# Nanobody design against a DUF2019 domain-containing protein

Target, a DUF2019 domain-containing protein from Bacillota: MNKDMIELIEEFIENAIIHGKATYDGDYKRGNKAGDKLFEICQMMKENIGLAQNMLDILLCNDEPNVKIWACSIALDMGYKVIEVEKMLRKLSEMPEIGILGFDAKMILETMDKL

Starting nanobody, numbered sequentially along the chain: DVQLVESGGGLVQAGGSLRVSCAASGRTLRLNSRGWFRQAPGKEREFVAAILWPDGSTYYADSVKGRFTISRDSAKNTVYLQMNSLKPEDTAVYYCAAIWGYTLSGKVILIRGFYWGQGTQVTVSS

This is the structural model for those sequences.
Amino acid sequence: MNKDMIELIEEFIENAIIHGKATYDGDYKRGNKAGDKLFEICQMMKENIGLAQNMLDILLCNDEPNVKIWACSIALDMGYKVIEVEKMLRKLSEMPEIGILGFDAKMILETMDKL
Amino acid sequence: DVQLVESGGGLVQAGGSLRVSCAASGRTLRLNSRGWFRQAPGKEREFVAAILWPDGSTYYADSVKGRFTISRDSAKNTVYLQMNSLKPEDTAVYYCAAIWGYTLSGKVILIRGFYWGQGTQVTVSS
């Protein structure tokens, strides 16, 4: 596994966890800072499909809901593992314990059908 | 690098109307949607309305359908929420969210707050 890829995965996970907690807590400053880093990583993934797919294979297996939601969103955009990702999002959307993050998963599925 | 500035909040009597605005600046090119969320004291932040930037499709929470209208001015990079027939239970801090969506052949695939504004207070008196 590429050392640079491992560092990107760790940074993605860290910032996705921060973003999810900040969204739940209403901490917009911390959430927006984490979002900036996630956006930067996602742009790097869009520029290198092989890197992105290798990262997604790991990120989609992460237990944190917001890590899965971010990874699912990128996978859908890339057309990667779409059937598996749809199942993950449906499961997340049905989990009341994750609050607003479950709503996010539901909206991804709903907009996917209409577009 | 994205900034969202809400304005237009205030105090209004039940049955009244209010319009809130959210101007976005910075690196907003990749932000395909805008939304409004609200948070009442002691409650979780909840979805109110969203607009997909590319095609203008709108979504509303059941509690506000028929009373609230989300709209946009693309030239000003601004989203509006027109709130009519206001009720005391609409009292909350209203947050603008810029919603990041990746596209697959032109589809917006994520409707969630990626960037948040500071919020604007809306208070509806009985």
């Amino acid at each position: 596994m590429n050392k640079d890829m491992i560092e990107l995965i760790e940074e993605f996970i860290e910032n996705a966890i921060i973003h999810g907690k900040a969204t739940y807590d209403g901490d917009y400053k911390r959430g927006n800072k984490a979002g900036d880093k996630l956006f930067e990583i996602c742009q790097m993934m869009k520029e290198n499909i092989g890197l992105a797919q290798n990262m997604l294979d790991i990120l989609l297996c992460n237990d944190e809901p917001n890590v899965k939601i971010w990874a699912c969103s990128i996978a859908l955009d890339m057309g990667y593992k779409v059937i598996e990702v749809e199942k993950m999002l449906r499961k997340l959307s049905e989990m009341p314990e994750i609050g607003i993050l479950g709503f996010d998963a539901k909206m991804i599925l709903e907009t996917m059908d209409k577009l | 690098d994205v900034q969202l500035v809400e304005s237009g909040g205030g105090l209004v009597q039940a049955g009244g109307s209010l319009r809130v605005s959210c101007a976005a600046s910075g690196r907003t090119l990749r932000l395909n949607s805008r939304g409004w969320f609200r948070q009442a004291p002691g409650k979780e932040r909840e979805f109110v309305a969203a607009i997909l930037w590319p095609d203008g499709s709108t979504y509303y929470a059941d509690s506000v359908k028929g009373r609230f209208t989300i709209s946009r001015d693309s030239a000003k990079n601004t989203v509006y929420l027109q709130m009519n027939s206001l009720k005391p239970e609409d009292t909350a801090v209203y947050y603008c969210a810029a919603i990041w969506g990746y596209t697959l052949s032109g589809k917006v695939i994520l409707i969630r707050g990626f960037y948040w504004g500071q919020g604007t207070q809306v208070t509806v008196s009985s």

All structures and binding effects described here are computed predictions, not measurements.

## CDR3 near target Leu115 and Trp70

Trial 1, Ser105Gly/Val108Thr, is disfavored by the calculation relative to the starting design. In the binder's CDR3, Ser105 has no lasting contact and Val108 only grazes target Leu115. The variant yields no reliable pose, which such sparse contacts do not explain.

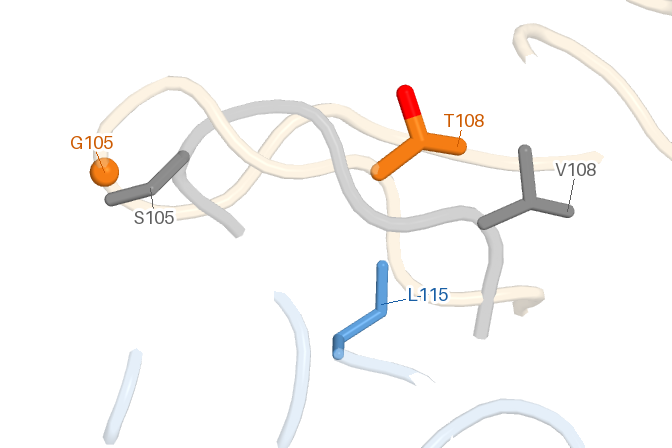
Val108Thr and Ser105Gly near target Leu115, with old side chains gray, new ones orange and target residues blue. These views use one predicted model apiece and draw its polar contacts as dashes; the description keeps to bonds found in a majority of the models.

Trial 2, Ile111Thr/Gly113Ala/Phe114Leu, comes out far ahead in the prediction and becomes the incumbent. The pose shifts. Binder Phe114 rests on target Trp70, whereas leucine also reaches Gly35 and Phe39 and takes over the backbone hydrogen bond to target His19 from binder residue 113. Binder residue 111 moves from target Met107 and Thr111 to Ser73, and binder Leu110 gains a backbone hydrogen bond to target Thr111. A smaller hydrophobe at 114 may seat the loop better, but no substitution is tested alone.

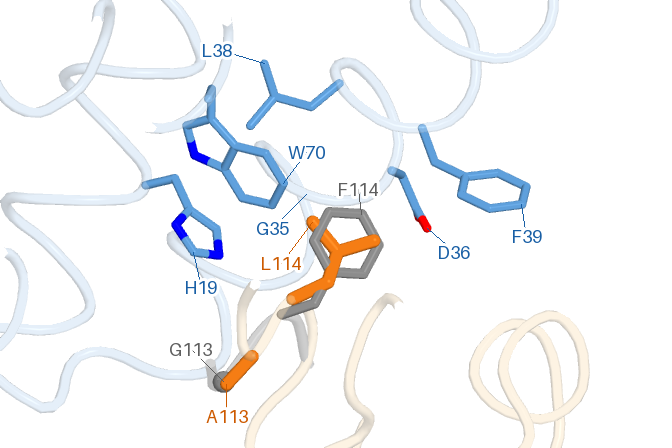
Phe114Leu and Gly113Ala with target His19, Gly35, Phe39 and Trp70.

## The edge around target Asp77

Trial 3, Arg30Ser/Tyr59Arg/Tyr102Arg, comes out level in the prediction, so the incumbent stays. The new arginines in CDR2 and CDR3 replace aromatic packing with salt bridges, Arg59 to target Glu110 and Arg102 to target Asp77. Each also sits near a target lysine, Lys114 and Lys46 respectively, so repulsion may offset the attraction. In CDR1, Ser30 loses the arginine's contact with target Phe39.

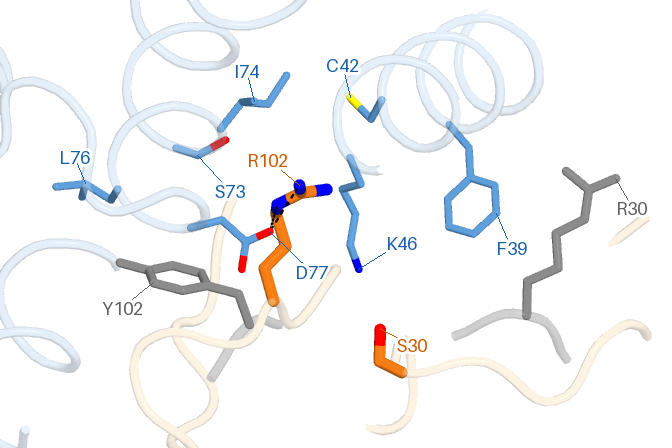
Tyr102Arg and Arg30Ser with target Phe39, Lys46, Leu76 and Asp77.

Trial 4, Arg34Met/Tyr102Val/Thr103Arg, is favored by the calculation, and all three substitutions carry forward. Binder Val102 keeps the tyrosine's contact with target Asp77 but gives up Leu76. Binder Arg103, previously out of contact, only brushes those residues, and CDR1 position 34 stays off the interface. The gain may be indirect: binder Leu104 now meets target Val82, and binder Arg27 forms a salt bridge with target Glu40 and a hydrogen bond to the Asp36 backbone.

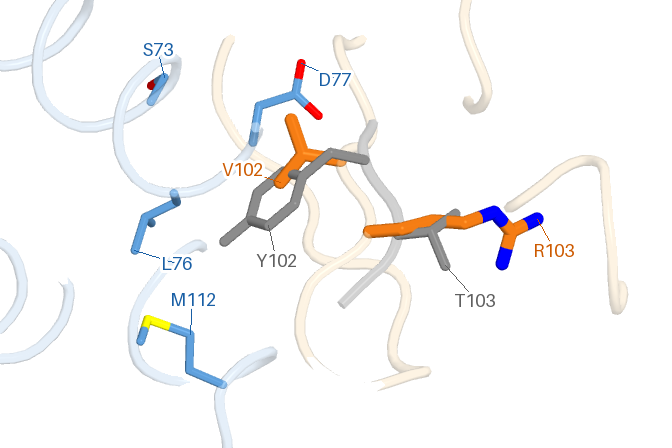
Tyr102Val and Thr103Arg beside target Leu76 and Asp77.

## Target Asp36, Phe39 and the flanking surface

Trial 5, Leu31Phe/Tyr115Lys, falls far behind the incumbent in the prediction. The binder's Tyr115, in CDR3, lies across target Asn32, Gly35 and Asp36 and hydrogen-bonds to Asp36. Lysine makes a salt bridge there but keeps only the Asn32 packing, while CDR1 Phe31 loses the leucine's contact with target Phe39. An exposed ion pair is probably poor compensation for the lost surface.

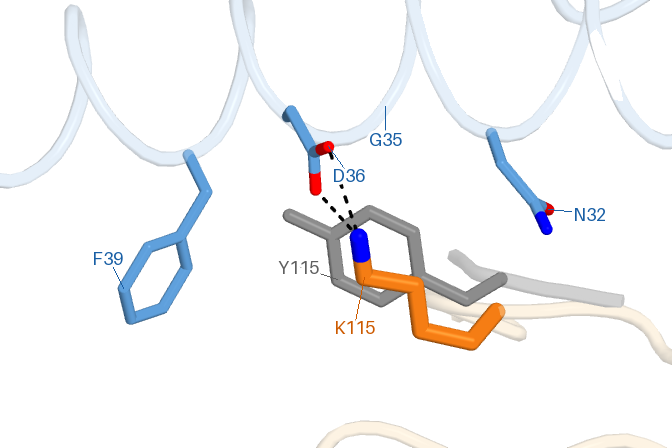
Tyr115Lys with target Asn32, Gly35, Asp36 and Phe39.

Trial 6, Trp100Gly/Ala113Met, is strongly disfavored by the calculation. Binder Trp100 covers target Phe39 and Cys42, while Ala113 just skims target His19 and Trp70. No dependable pose emerges for the variant. Removing the large indole and crowding position 113 are both plausible causes.

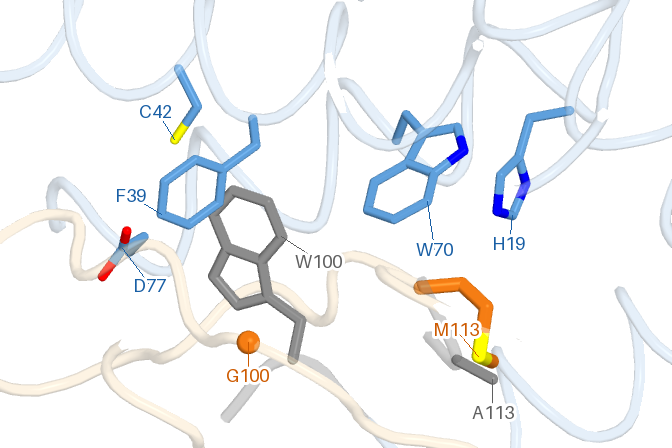
Trp100Gly and Ala113Met, laid onto the earlier design's pose, with target His19, Phe39, Cys42 and Trp70.

In trial 7, Leu104Pro/Leu114Ile/Tyr115Phe comes out behind in the prediction. Binder Ile114 reproduces the leucine's contacts, but Pro104 leaves target Val82. Binder Phe115 preserves the ring's packing yet, lacking a hydroxyl, cannot hydrogen-bond to target Asp36. The changes at 104 and 115 are therefore the likelier costs.

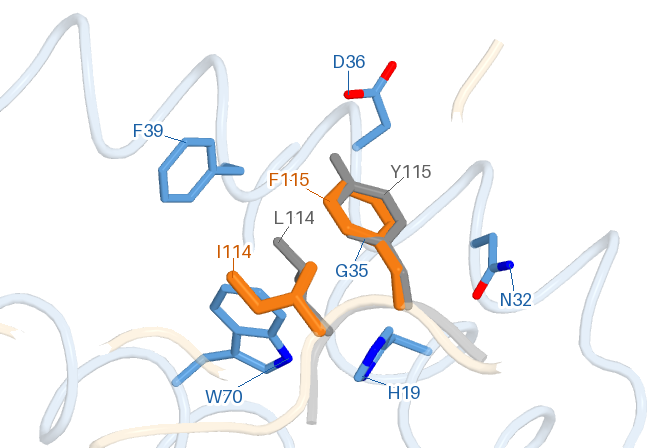
Leu114Ile and Tyr115Phe with target His19, Asp36, Phe39 and Trp70.

The calculation disfavors trial 8, Leu104Ala/Ile109Leu/Ala113Val. Binder Ala104 loses target Val82 and only grazes Leu115. Binder Leu109 keeps target Thr111 and Met112 but exchanges Ile108 for Leu115, and Val113 adds no contact over alanine. Binder Lys107 also loses its salt bridge to target Asp113. The shorter side chain at 104 may contribute, since proline there also loses target Val82.

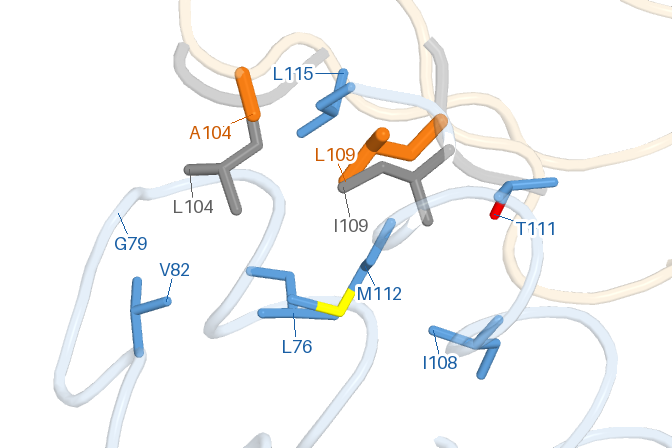
Ile109Leu and Leu104Ala with target Val82, Ile108, Thr111, Met112 and Leu115.

## Target Trp70, Met107 and their surroundings

Trial 9, Arg27Lys/Arg112Met/Tyr115Leu, is heavily disfavored by the calculation. In CDR3, Met112 retains the arginine's packing against target Ile69 and Trp70 but loses both contact and salt bridge with Asp104. Binder Leu115 keeps only target Asn32. In CDR1, Lys27 gives up the arginine's contacts with target Asp36, Phe39 and Glu40. With three sites depleted together, the cost cannot be apportioned.

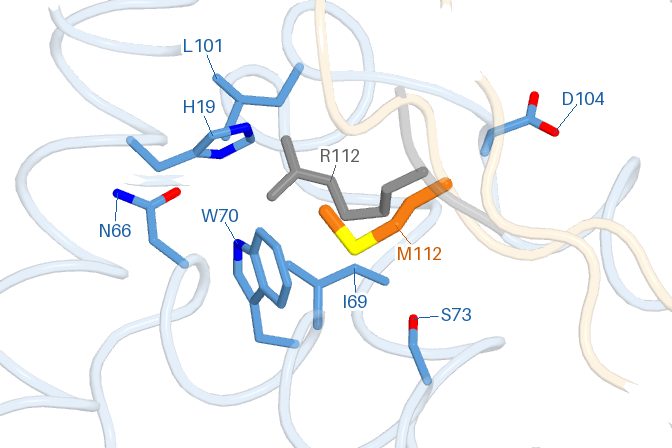
Arg112Met with target Ile69, Trp70 and Asp104.

Trial 10, Arg30Lys/Leu31His/Val102Ala, comes out behind in the prediction. Both CDR1 positions lose contact with target Phe39, as does the unchanged binder Trp100. Binder Ala102 still meets target Asp77 and adds Leu76. Uncovering the hydrophobic Phe39 ring seems the more likely liability.

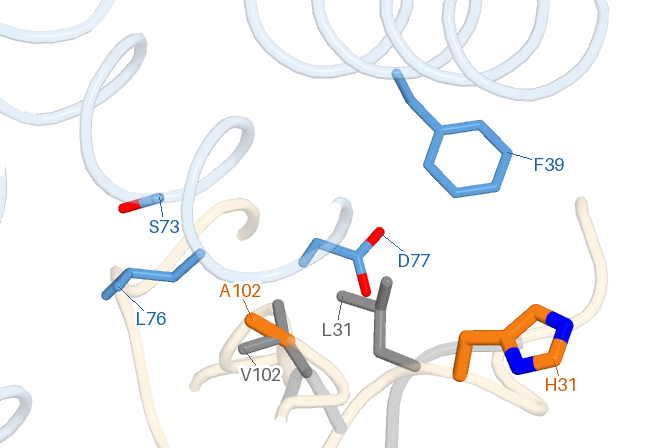
Val102Ala and Leu31His with target Phe39, Leu76 and Asp77.

With Val108Pro/Leu110Val/Leu114Tyr, trial 11 lands far behind in the prediction. Binder position 108 remains marginal, and Val110 keeps the leucine's contacts with target Met107 and Thr111, including the backbone hydrogen bond. Binder Tyr114 retains target His19, Phe39 and Trp70 but loses Gly35. These small differences do not explain so large a drop, though a bulky ring or a proline might strain the loop.

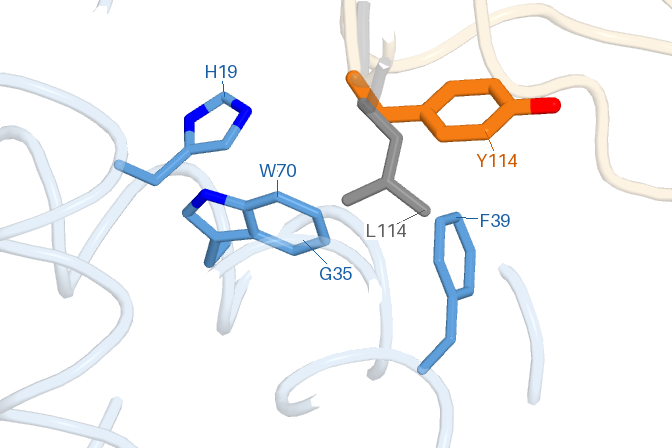
Leu114Tyr with target His19, Gly35, Phe39 and Trp70.

Trial 12, Trp100Gln/Leu114Asp, is strongly disfavored by the calculation. Binder Gln100 loses target Cys42 and scarcely reaches Phe39. Binder Asp114 keeps the backbone hydrogen bond to target His19 and contact with Trp70, but leaves Gly35 and Phe39. Polar groups are costly to strip of water, so they probably suit this aromatic patch poorly.

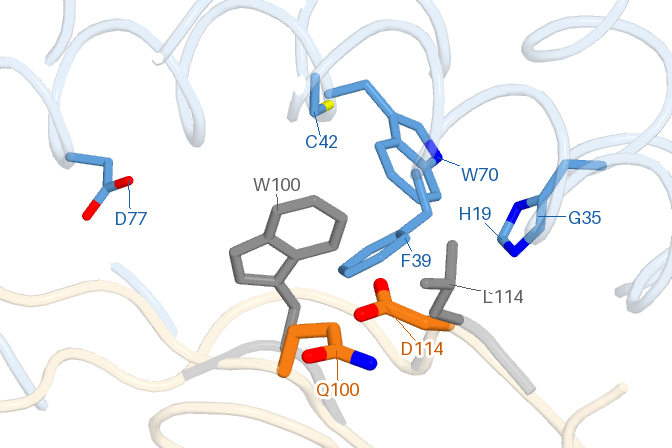
Leu114Asp and Trp100Gln with target His19, Phe39, Cys42 and Trp70.

Trial 13, Val102Gly/Ile109Gly/Arg112Gly, comes out far behind in the prediction. The pose shifts, and the glycines make only glancing contacts. Binder position 102 leaves target Asp77, 109 leaves target Ile108 and Met112, and 112 loses target Ile69, Trp70 and the Asp104 salt bridge. Glycine removes packing surface and probably loosens CDR3 too.

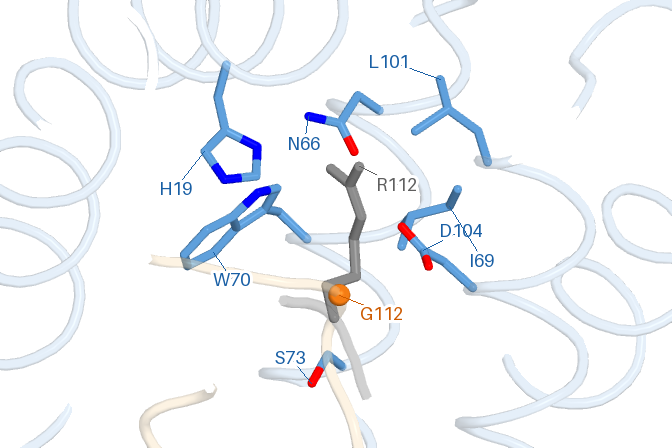
Arg112Gly with target Ile69, Trp70 and Asp104.

The calculation strongly disfavors trial 14, Leu31Lys/Ala113Ile/Tyr115Phe. Binder Lys31 leaves target Phe39, and Phe115 loses target Gly35 and the hydrogen bond to Asp36. Binder Ile113 gains a backbone hydrogen bond to target His19, but its larger side chain adds no packing. The losses at 31 and 115 echo earlier trials and may outweigh that bond.

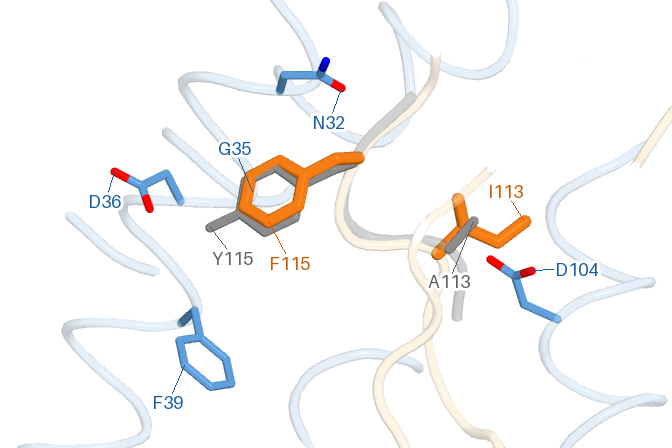
Tyr115Phe and Ala113Ile with target Asn32, Gly35, Asp36 and Asp104.

Trial 15, Arg103Lys/Leu110Gly/Tyr115Asn, trails far behind in the prediction. Binder position 103 stays peripheral. Binder Gly110 loses the leucine's packing against target Met107 and Thr111, along with the backbone hydrogen bond. Binder Asn115 still hydrogen-bonds to target Asp36 but rests only against Asn32. That bond alone may not replace tyrosine, although the loss at 110 clouds the comparison.

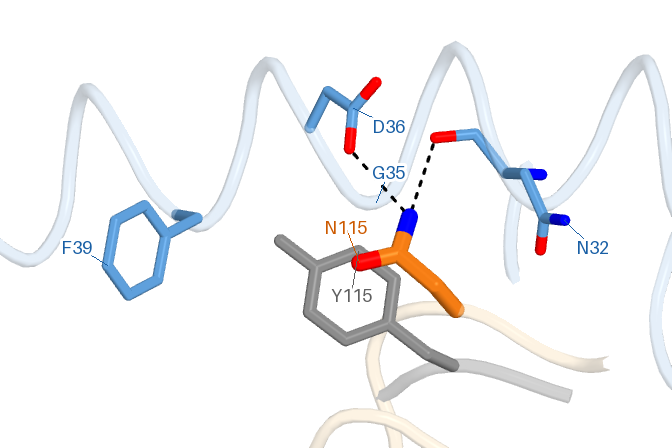
Tyr115Asn with target Asn32, Gly35, Asp36 and Phe39.

Trial 16, Arg103Tyr/Leu110Asp/Arg112Phe, is disfavored by a wide margin in the calculation. Binder Tyr103 remains marginal. Binder Phe112 loses the salt bridge to target Asp104, yet keeps the arginine's packing and extends it to target His19 and Ser73. Binder Asp110 only brushes target Met107 and Thr111 and loses the backbone hydrogen bond. A carboxylate in place of that hydrophobic contact is a plausible cost.

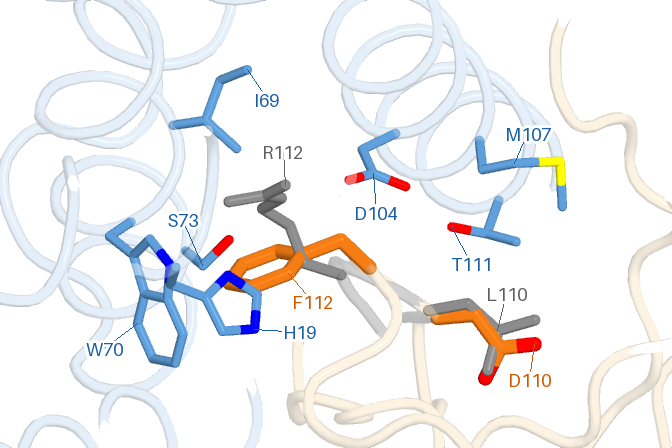
Arg112Phe and Leu110Asp with target His19, Trp70, Asp104, Met107 and Thr111.

Trial 17, Arg112Phe/Leu114Ile, comes out ahead in the prediction and becomes the incumbent. Binder Phe112 trades the salt bridge for ring packing against target His19, while still meeting Ile69, Trp70 and Asp104. Binder Ile114 loses target Gly35 but keeps Phe39, Trp70 and the backbone hydrogen bond to His19. Binder Trp100 also reaches target Ser73, Ile74 and Asp77.

Both substitutions appear earlier in disfavored variants, suggesting that their companions were responsible there, though neither is isolated here. Binder Arg27 loses its contacts with target Phe39, Glu40 and the Asp36 backbone, as in many disfavored trials, so those contacts appear dispensable.

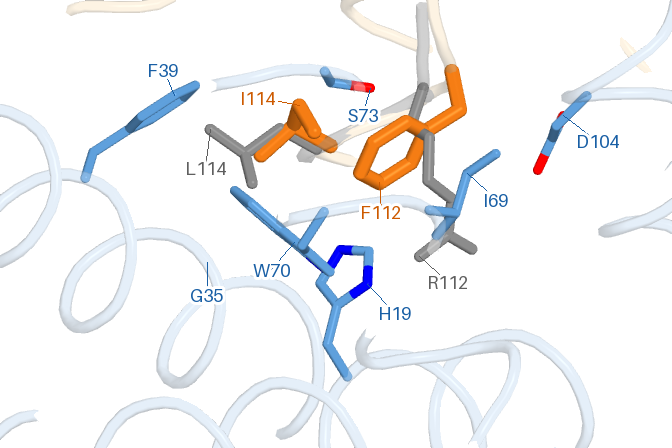
Arg112Phe and Leu114Ile with target His19, Phe39, Ile69, Trp70 and Asp104.

## The whole interface

The trial 17 design is the best overall, far ahead of the start in the prediction and with a confidently modelled interface. It carries Arg34Met/Tyr102Val/Thr103Arg/Ile111Thr/Arg112Phe/Gly113Ala/Phe114Ile.

Final nanobody: DVQLVESGGGLVQAGGSLRVSCAASGRTLRLNSMGWFRQAPGKEREFVAAILWPDGSTYYADSVKGRFTISRDSAKNTVYLQMNSLKPEDTAVYYCAAIWGVRLSGKVILTFAIYWGQGTQVTVSS

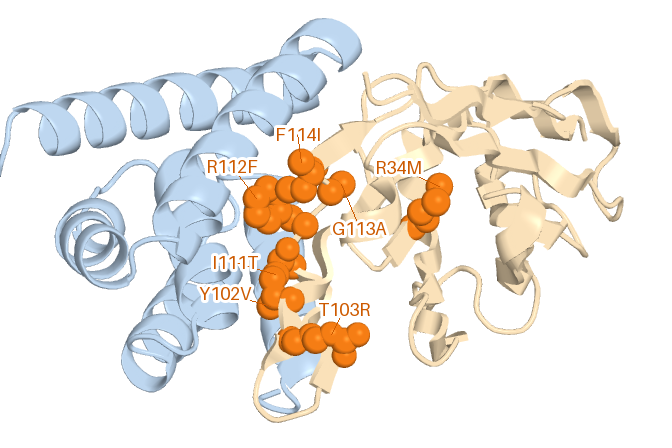
The final complex, with the target pale blue, the binder pale orange and side chains that differ from the start as orange spheres.

The predictions favor a CDR3 that covers the target's Phe39 and Trp70 with hydrophobic side chains: tryptophan at binder position 100, phenylalanine at 112, and leucine or isoleucine at 114. Binder Leu31 adds to the cover on target Phe39. At binder position 115 they favor tyrosine, whose ring spans target Asn32 and Asp36 while it hydrogen-bonds to the carboxylate. Every variant replacing it falls behind.

The predictions also favor keeping binder Ile109 and Leu110 against the target's Met107 to Met112 stretch, binder Leu104 against target Val82, and a small alanine at binder position 113. In the final model the framework contributes too, with binder Phe37, Phe47 and Trp116 against target Ile100, Phe103 and Thr23 respectively.

Since substitutions are always tested in groups, these preferences remain inferences. The calculations argue against glycine at the packing positions, polar or charged residues at binder positions 31, 100, 110 and 114, and larger side chains at 113. New salt bridges show no predicted advantage where they cost packing or sit beside a target lysine.